# A nanobody against a YokE-like PH domain

Let's begin with the surface our nanobody covers: a stretch of strand and a neighboring helix on a YokE-like PH domain-containing protein from Lachnospiraceae. The strand offers backbone groups and a tyrosine ring, while the helix presents hydrophobic side chains beside a lysine.

Here is the target: MLTYEKVFNLSTDKKRNLVNTALANGIGSTYLETFMSEAKSTSTINFPKLKAVITNNYYCYYGSFKKAICIVPIADIVNVYSSNMFFNKYDYEQKGIVVETREGTKLYTARVSRNYKKDDYNEALNILIKRCLFNEGNLIA

And here is the starting nanobody: QVQLVESGGGLVQAGGSLRLSCAASGSISSVILMGWYRQAPGKQRELVAAILSDGEIVYADSVKGRFTLSRDNAKNTVYLQMNSLKPEDTAVYYCNVRGSRMYWGQGTQVTVSS

Modelled complex:
């Protein structure tokens, strides 16, 4: 079983259905084949407690609102931060990694207990922040 | 609300130096990153240097060894020391402060003549 399948509690039988789950409830289903290929690389970083995977080109996470596996190209990410506000509401019990896309969409990922103190949360956060620093661009003047 | 005041730009000959500063004021208690971007005419805005909240500094490859970013936490100010300037460094330099909101300075022109 591939490591990302353990992250998302997928059986081998379910990996063929990853596309259908993403299409029905998530985002980024068109990136599935490329993500699955990259996810086999030793450079891929798995965060099972965060239900997230970072590959060379993709951030894959469990979208708890959508209840689906979602795949975002890292090249489309323009801002990343930790927050306890989801959908404009303060959450007293949880925090998560917010990912803003080039189109202005906010994606709420890696949700954990508000008092979560494990190093993997900050590791994932810092990786995504550093990756998106080089994605900043403007329209040609 | 956060306000950014940039200074230190100007005209300099190739091989020269400039020091940019960016002072942040207002409510900045949750800053994740402070840094500098630049944009040359006809090009996309690109990272120059950034300092993360844990003190780690990231530089663009094109400026490594020539530019030094530093931070004065007491003054909420970042400085960009730019040495061995090249005509290719000519751009508008923007201060950037990030948290749950993204703040940009007005930009300061740096012009490096050959």
């Amino acid at each position: 079983m591939l490591t990302y399948e353990k992250v998302f509690n997928l059986s081998t039988d379910k990996k063929r259905n990853l596309v259908n789950t993403a299409l029905a409830n998530g985002i980024g289903s068109t990136y599935l084949e490329t993500f699955m290929s990259e996810a086999k690389s030793t450079s891929t970083i798995n965060f099972p407690k965060l239900k997230a995977v970072i590959t060379n080109n993709y951030y894959c996470y469990y979208g708890s609102f959508k209840k689906a596996i979602c795949i975002v190209p890292i090249a489309d990410i323009v801002n990343v931060y930790s927050s306890n506000m989801f959908f404009n509401k303060y959450d007293y019990e949880q925090k998560g990694i917010v990912v803003e896309t080039r189109e202005g969409t906010k994606l709420y990922t890696a949700r954990v207990s508000r008092n979560y103190k494990k190093d993997d949360y900050n590791e994932a956060l810092n990786i995504l922040i550093k990756r998106c620093l080089f994605n900043e661009g403007n329209l040609i003047a | 609300q956060v306000q950014l005041v940039e200074s230190g730009g100007g005209l300099v000959q190739a091989g020269g130096s400039l020091r940019l500063s960016c002072a942040a004021s207002g409510s900045i208690s949750s800053v994740i990153l402070m840094g500098w971007y630049r944009q040359a005419p006809g090009k996309q805005r690109e990272l120059v240097a950034a300092i993360l909240s844990d003190g780690e500094i990231v530089y663009a490859d094109s400026v490594k060894g020539r530019f030094t970013l530093s931070r004065d936490n007491a003054k909420n100010t970042v400085y960009l020391q730019m040495n061995s300037l090249k005509p290719e460094d000519t751009a508008v330099y923007y201060c950037n402060v990030r948290g749950s909101r993204m703040y940009w300075g007005q930009g300061t022109q740096v012009t490096v003549s050959s």

Every structure and every effect on binding here is computed by a predictive model, not measured. Numbering runs sequentially along each chain, without an antibody scheme.

At the outset, CDR3 meets the target strand at Val78, Asn79 and Tyr81. CDR2 and the framework cover the target helix at Ile129, Lys130, Leu133 and Phe134, and CDR1 bridges the two. Each variant is made from the best design so far, the parent. Substituted residues are always the binder's, and their partners the target's.

## Ala50→Ile, Leu52→Val and Ser100→Gly

In CDR2, Ala50 rests on Leu133, and Leu52 on Ile129 and Lys130. In CDR3, Ser100 meets Tyr81. Against the parent, this variant likely loses heavily on predicted binding.

The model cannot place it reliably, so we keep the parent. Reshaping two helix contacts may spoil the fit, but we cannot separate the substitutions.

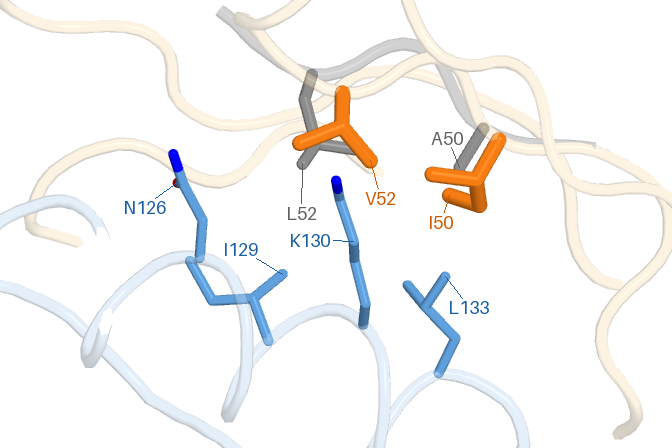
Leu52→Val and Ala50→Ile near target Ile129, Lys130 and Leu133, with old side chains gray, new ones orange and target residues blue. In every panel, a dashed line is a polar contact in that particular model; the description keeps to bonds found in a majority of the models.

## Leu52→Phe, Asp54→Arg and Ser100→Thr

Leu52 lies on the helix and Ser100 on Tyr81, while Asp54 in CDR2 just grazes Asn126. Together, these changes sharply decrease the binder's predicted affinity.

No dependable pose emerges, and the parent stays. Phenylalanine may crowd the helix, though either companion could contribute.

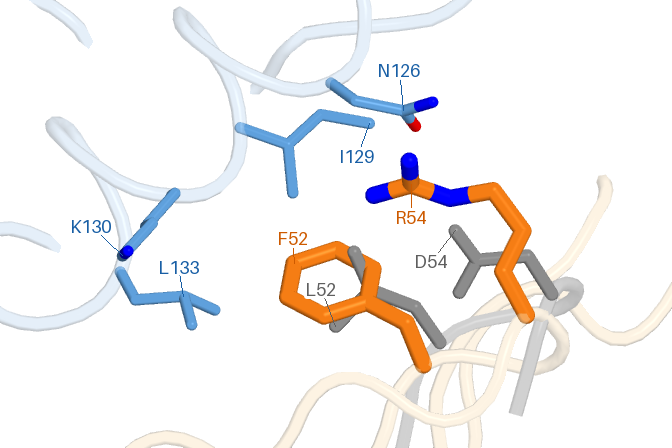
Leu52→Phe and Asp54→Arg beside target Asn126, Ile129 and Lys130.

## Val31→Ile and Ile32→Ser

Now to CDR1, where Val31 has no lasting partner and Ile32 leans on Tyr81 and Ile129. Variant versus parent on modelled binding: advantage to the variant.

Ile31 still has no steady contact, and Ser32 only brushes Val80 and Ile129. The contacts don't explain the gain, although a smaller residue might sit more easily between strand and helix. We carry both substitutions forward.

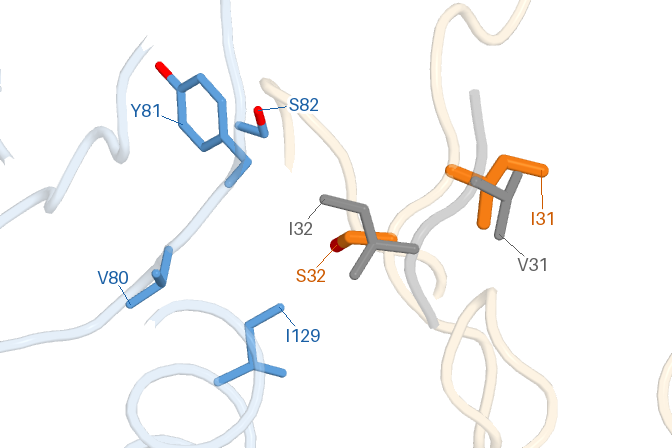
Ile32→Ser and Val31→Ile with target Val80, Tyr81 and Ile129.

## Val58→Trp and Ser100→Met

Val58 in CDR2 nestles against Lys130, Leu133 and Phe134, and Ser100 touches Tyr81. When we assess this pair, the binder is predicted to fall far short of the parent.

Met100 still reaches Tyr81, but Trp58 has no stable hold on the target. Its large ring probably cannot fit where valine does. We keep neither.

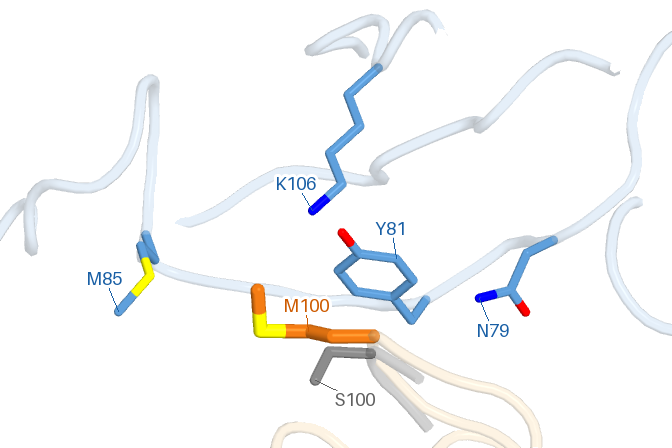
Ser100→Met with target Asn79, Tyr81, Met85 and Lys106.

## Ser32→Leu, Glu56→Phe and Ser100→Arg

Ser32 skims Val80 and Ile129, Glu56 in CDR2 forms a salt bridge with Lys130, and Ser100 meets Tyr81. Against the parent, this trio is expected to lose badly on binding.

Its placement is uncertain, and we set it aside. Phenylalanine cannot make the salt bridge, and leucine restores bulk at position 32; either might be costly.

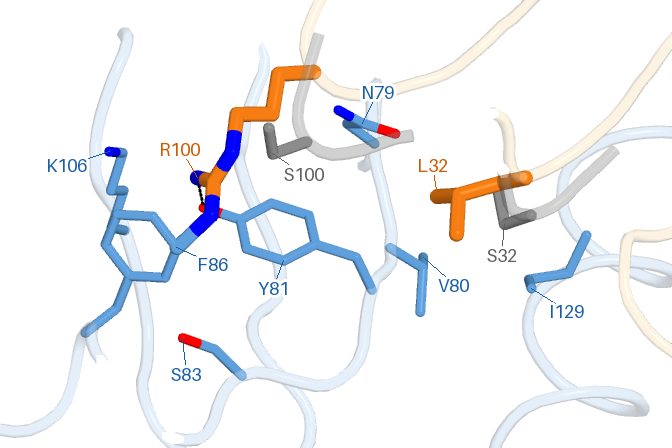
Ser100→Arg and Ser32→Leu with target Val80, Tyr81, Ser83 and Ile129.

## Leu33→Ala, Gly99→Ala and Ser100→Glu

Leu33 in CDR1 presses on Leu133. In CDR3, the Gly99 backbone hydrogen-bonds to Asn79, and Ser100 lies against Tyr81. These changes increase the binder's computed affinity, giving us a new parent.

Ala33 only lightly touches Ile129 and Leu133, while Ala99 and Glu100 preserve the strand contacts. But look nearby: binder Ser32 now bonds to the Val80 backbone and sits against Ile129, and binder Arg98 reaches Leu133. Trimming position 33 may let its neighbors settle, though the credit belongs to the trio.

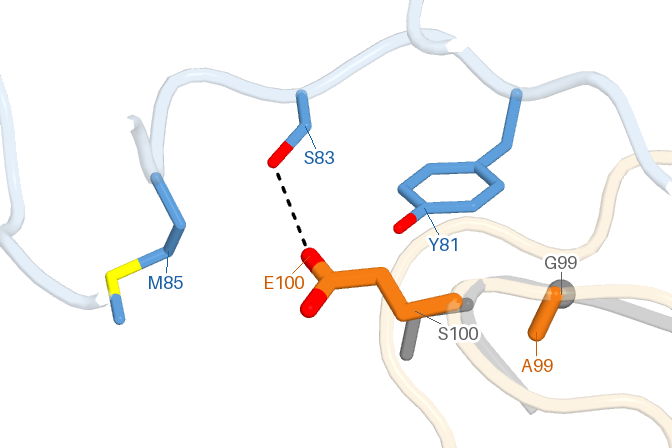
Ser100→Glu and Gly99→Ala with target Tyr81, Ser83 and Met85.

## Ser30→Tyr, Asp54→Arg and Ala99→Ser

Ser30 in CDR1 grazes Ser82, Asp54 now hydrogen-bonds to Asn126, and the Ala99 backbone bonds to Asn79. Variant versus parent on predicted binding: roughly a tie.

Tyr30 lies against Tyr81 and Ser82, Arg54 trades the Asn126 bond for contact with Asn122, and Ser99 keeps the backbone bond. Gains and losses may cancel, or each may be small. The parent stays.

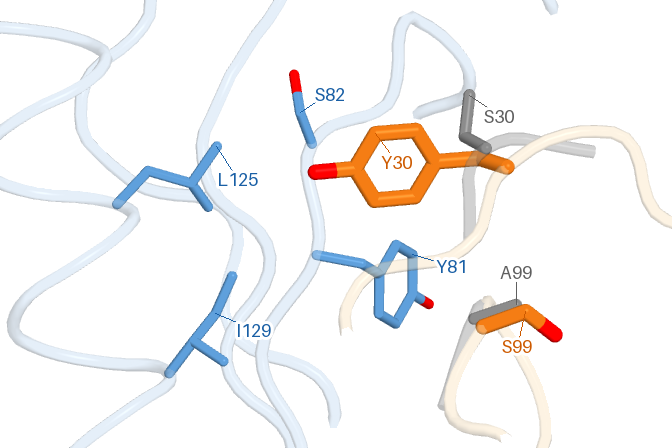
Ser30→Tyr and Ala99→Ser with target Tyr81, Ser82, Leu125 and Ile129.

## Ala50→Ser and Ala99→Trp

Ala50 touches Leu133, and Ala99 holds Asn79 through its backbone. On assessment, this binder underperforms the parent in modelled binding.

Ser50 still meets Leu133, but Trp99 loses the bond and merely skims Asn79 and Tyr81. Binder Arg45 and Tyr94 gain contact with Ile140, and the binder's Glu100 backbone bonds to Tyr81, apparently without compensating. Tryptophan may shift CDR3 along the strand. We drop both substitutions.

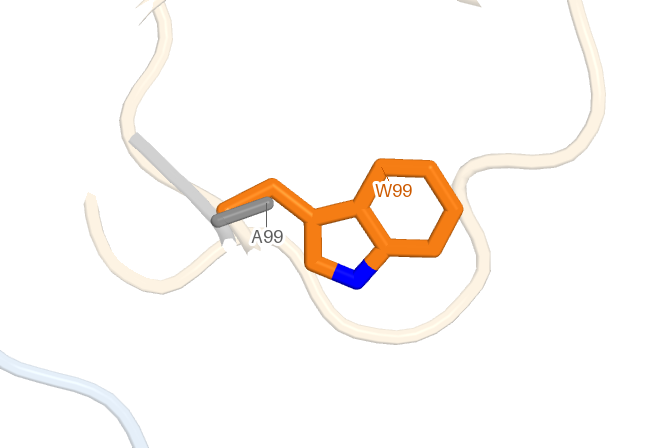
Ala99→Trp, with no target residue close enough to be drawn.

## Asp54→Arg and Val58→Ala

Asp54 bonds to Asn126, and Val58 covers Lys130, Leu133 and Phe134. Against the parent, this pair likely loses by a wide margin in computed binding.

The model finds no convincing arrangement, so the parent stands. Because Arg54 also appears in a tied variant, suspicion falls on Ala58, which may be too small to cover that patch.

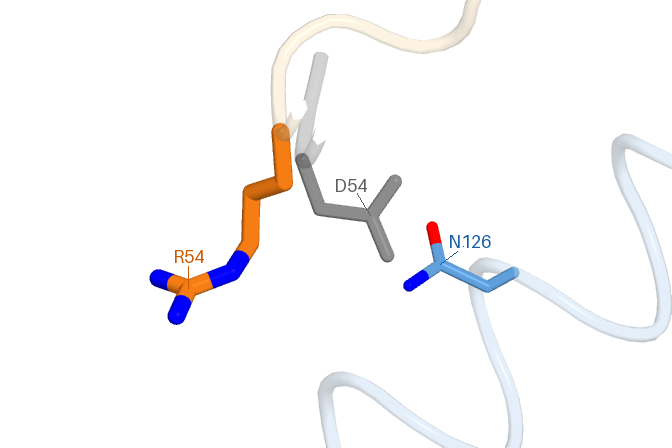
Asp54→Arg near target Asn126, with the variant laid onto the parent's pose.

## Ser30→Tyr and Leu52→Tyr

Ser30 brushes Ser82, while Leu52 fits against Asn126, Ile129 and Lys130. The two tyrosines greatly decrease the binder's expected affinity.

We get no trustworthy pose and keep neither. Tyr30 is tolerated in the tied variant, so a bulky ring at position 52 is the likelier problem.

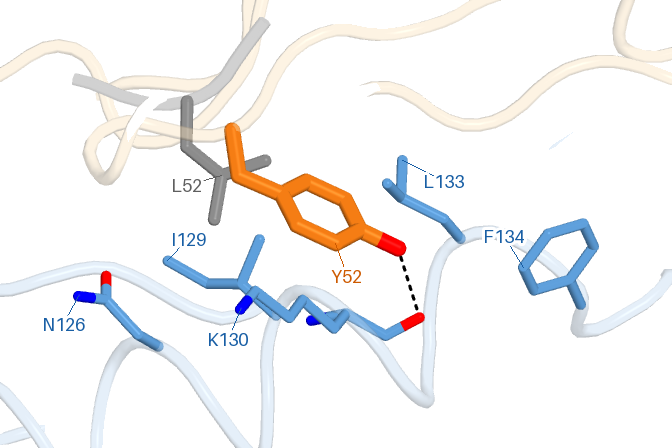
Leu52→Tyr beside target Asn126, Ile129, Lys130 and Leu133.

## Arg98→Phe and Met102→Val

In CDR3, Arg98 bonds to the Val78 backbone and touches Leu133, and Met102 rests on Asn79. Variant versus parent on predicted binding: the variant has the advantage.

Phe98 gives up the hydrogen bond but settles among Asn79, Ile129, Cys132, Leu133 and Glu136. Val102 retains Asn79, and binder Ser30 gains a bond to the Ser82 backbone. An aromatic ring plausibly suits this partly hydrophobic junction better than a charge does, although valine may contribute. Both go forward.

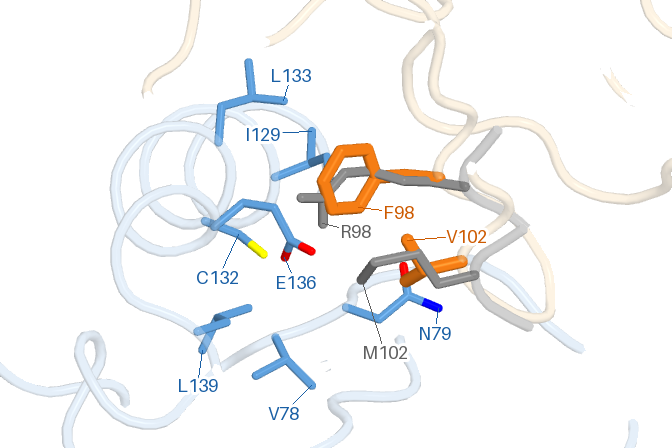
Arg98→Phe and Met102→Val with target Asn79, Ile129, Cys132 and Leu133.

## Ser32→Thr, Met34→Glu and Asp54→Ser

Ser32 bonds to the Val80 backbone and touches Ile129, Met34 in CDR1 has no regular partner, and Asp54 bonds to Asn126. Assessed with all three changes, the binder is predicted to outperform the parent, and it takes over.

Thr32 keeps its contacts and adds packing against Val80 and Leu125, plausibly through its extra methyl group. Ser54 both bonds to and rests against Asn126, while Glu34 makes no steady contact, leaving its role unclear.

Elsewhere in the binder, Ala33 settles on Ile129, Glu56 bonds to Asn126 and Glu100 to Ser83, while Val58 lets go of Leu133 and Phe98 of Asn79. The gain may reflect several small adjustments.

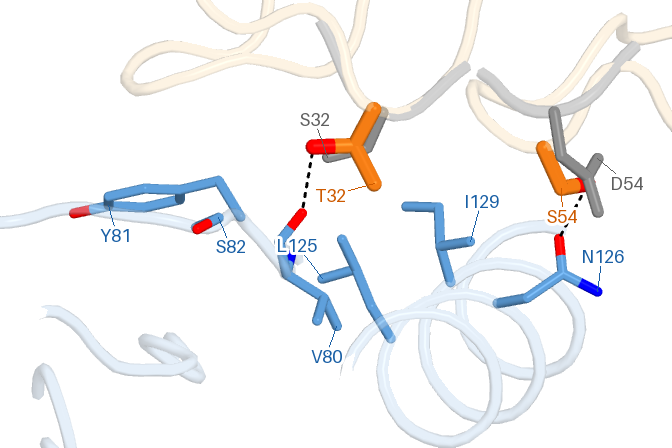
Ser32→Thr and Asp54→Ser with target Val80, Leu125, Asn126 and Ile129.

## Ala33→Pro, Leu52→Thr and Ala99→Asp

Ala33 touches Ile129, Leu52 spans Ile129 and Lys130, and the Ala99 backbone bonds to Asn79. Against the parent, this variant is predicted to lose heavily on binding.

Without a reliable pose, we can only speculate: proline constrains the backbone, threonine offers less hydrophobic surface, and aspartate adds charge by the strand. The parent remains.

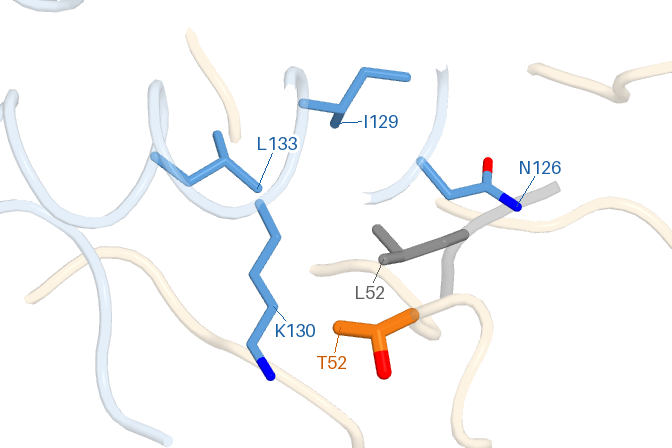
Leu52→Thr beside target Asn126, Ile129, Lys130 and Leu133.

## Ser54→Thr, Phe98→Val and Ala99→Val

Ser54 bonds to Asn126 and Ala99 to Asn79, while Phe98 now contacts Ile129, Cys132, Leu133 and Asn138. These changes steeply decrease the binder's modelled affinity.

The complex is poorly defined, and we retain the parent. Valine probably cannot fill the ring's space, and branching at positions 54 and 99 may add strain.

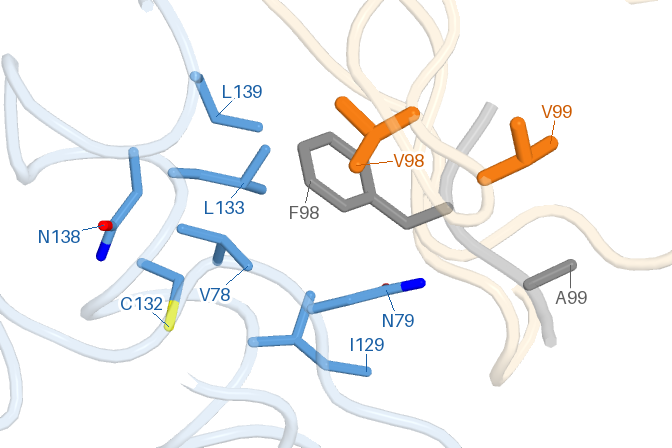
Phe98→Val and Ala99→Val with target Asn79, Ile129, Cys132 and Leu133.

## Phe98→Asn and Glu100→Ala

Phe98 sits against the helix, while Glu100 lies on Tyr81 and bonds to Ser83. Variant versus parent on computed binding: advantage to the parent, which we keep.

Asn98 bonds to Asn79 but retains only Ile129 among the ring's partners. Ala100 keeps Tyr81 and loses Ser83. Target Leu133 gains binder Ala33 but loses Ala50, and target Leu139 loses its contact with framework Gln44 and its backbone bond with Arg45. Losing the ring, the carboxylate or both may loosen the wider interface.

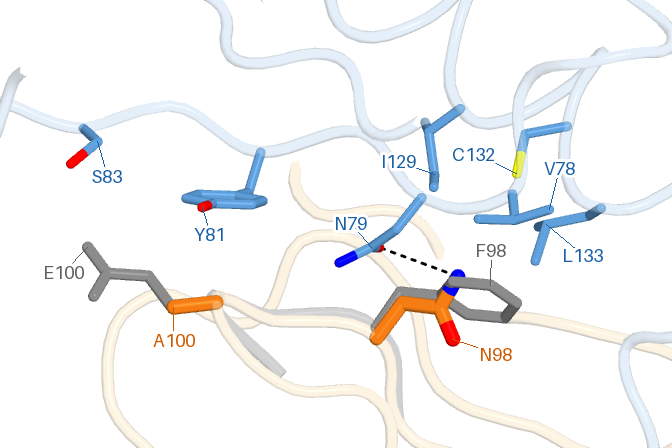
Phe98→Asn and Glu100→Ala with target Asn79, Tyr81, Ser83 and Ile129.

## Thr32→Met and Val58→Tyr

Thr32 bonds to the Val80 backbone and tucks against Leu125 and Ile129, and Val58 meets Lys130 and Phe134. On assessment, this binder greatly underperforms the parent in predicted binding.

It cannot be placed with confidence, and we keep neither change. Methionine lacks threonine's hydroxyl, and both replacements may be too large for their sites.

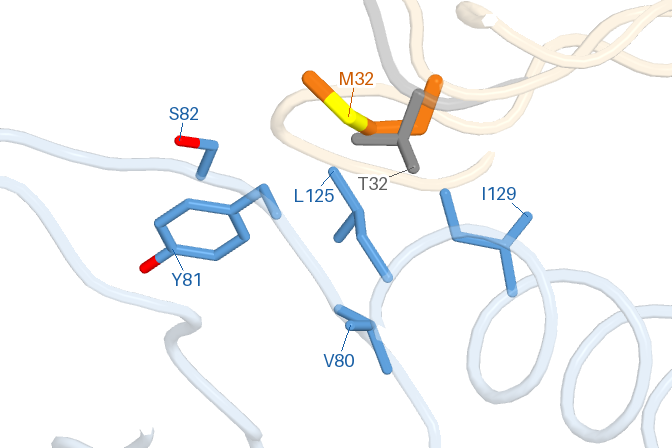
Thr32→Met with target Val80, Tyr81, Leu125 and Ile129.

## What this target wants from a binder

The best design overall carries Val31→Ile, Ile32→Thr, Leu33→Ala, Met34→Glu, Asp54→Ser, Arg98→Phe, Gly99→Ala, Ser100→Glu and Met102→Val. It is predicted to bind far better than the start, with a confidently modelled interface.

Here is its sequence: QVQLVESGGGLVQAGGSLRLSCAASGSISSITAEGWYRQAPGKQRELVAAILSSGEIVYADSVKGRFTLSRDNAKNTVYLQMNSLKPEDTAVYYCNVFAERVYWGQGTQVTVSS

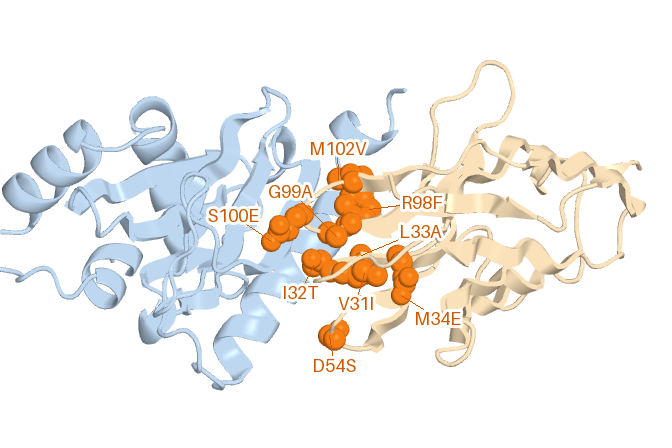
The final complex, with the target pale blue, the binder pale orange and side chains that differ from the start as orange spheres.

So what do the predictions favor? Every variant combines substitutions, so these preferences are inferences. Between strand and helix, they favor a small hydroxyl-bearing residue at binder position 32 to bond with the Val80 backbone, alanine at 33, and phenylalanine at 98 against Ile129, Cys132 and Leu133. Along the strand, they favor a small residue at 99 whose backbone bonds to Asn79, valine at 102 beside it, and glutamate at 100 reaching Tyr81 and Ser83.

Over the helix, they favor keeping the binder's aliphatic Leu47, Ala50, Leu52 and Val58, bordered by Ser54 bonding to target Asn126 and Glu56 pairing with target Lys130. The framework contributes too, with binder Tyr37, Gln44 and Arg45 gathering around target Leu139.

As for what to avoid, the predictions argue against long side chains at binder position 32, bulk at 99 and removal of the ring at 98. Above all, be wary of replacing binder Leu52 or Val58: every variant that changes either, to something larger or smaller, is predicted to bind far worse.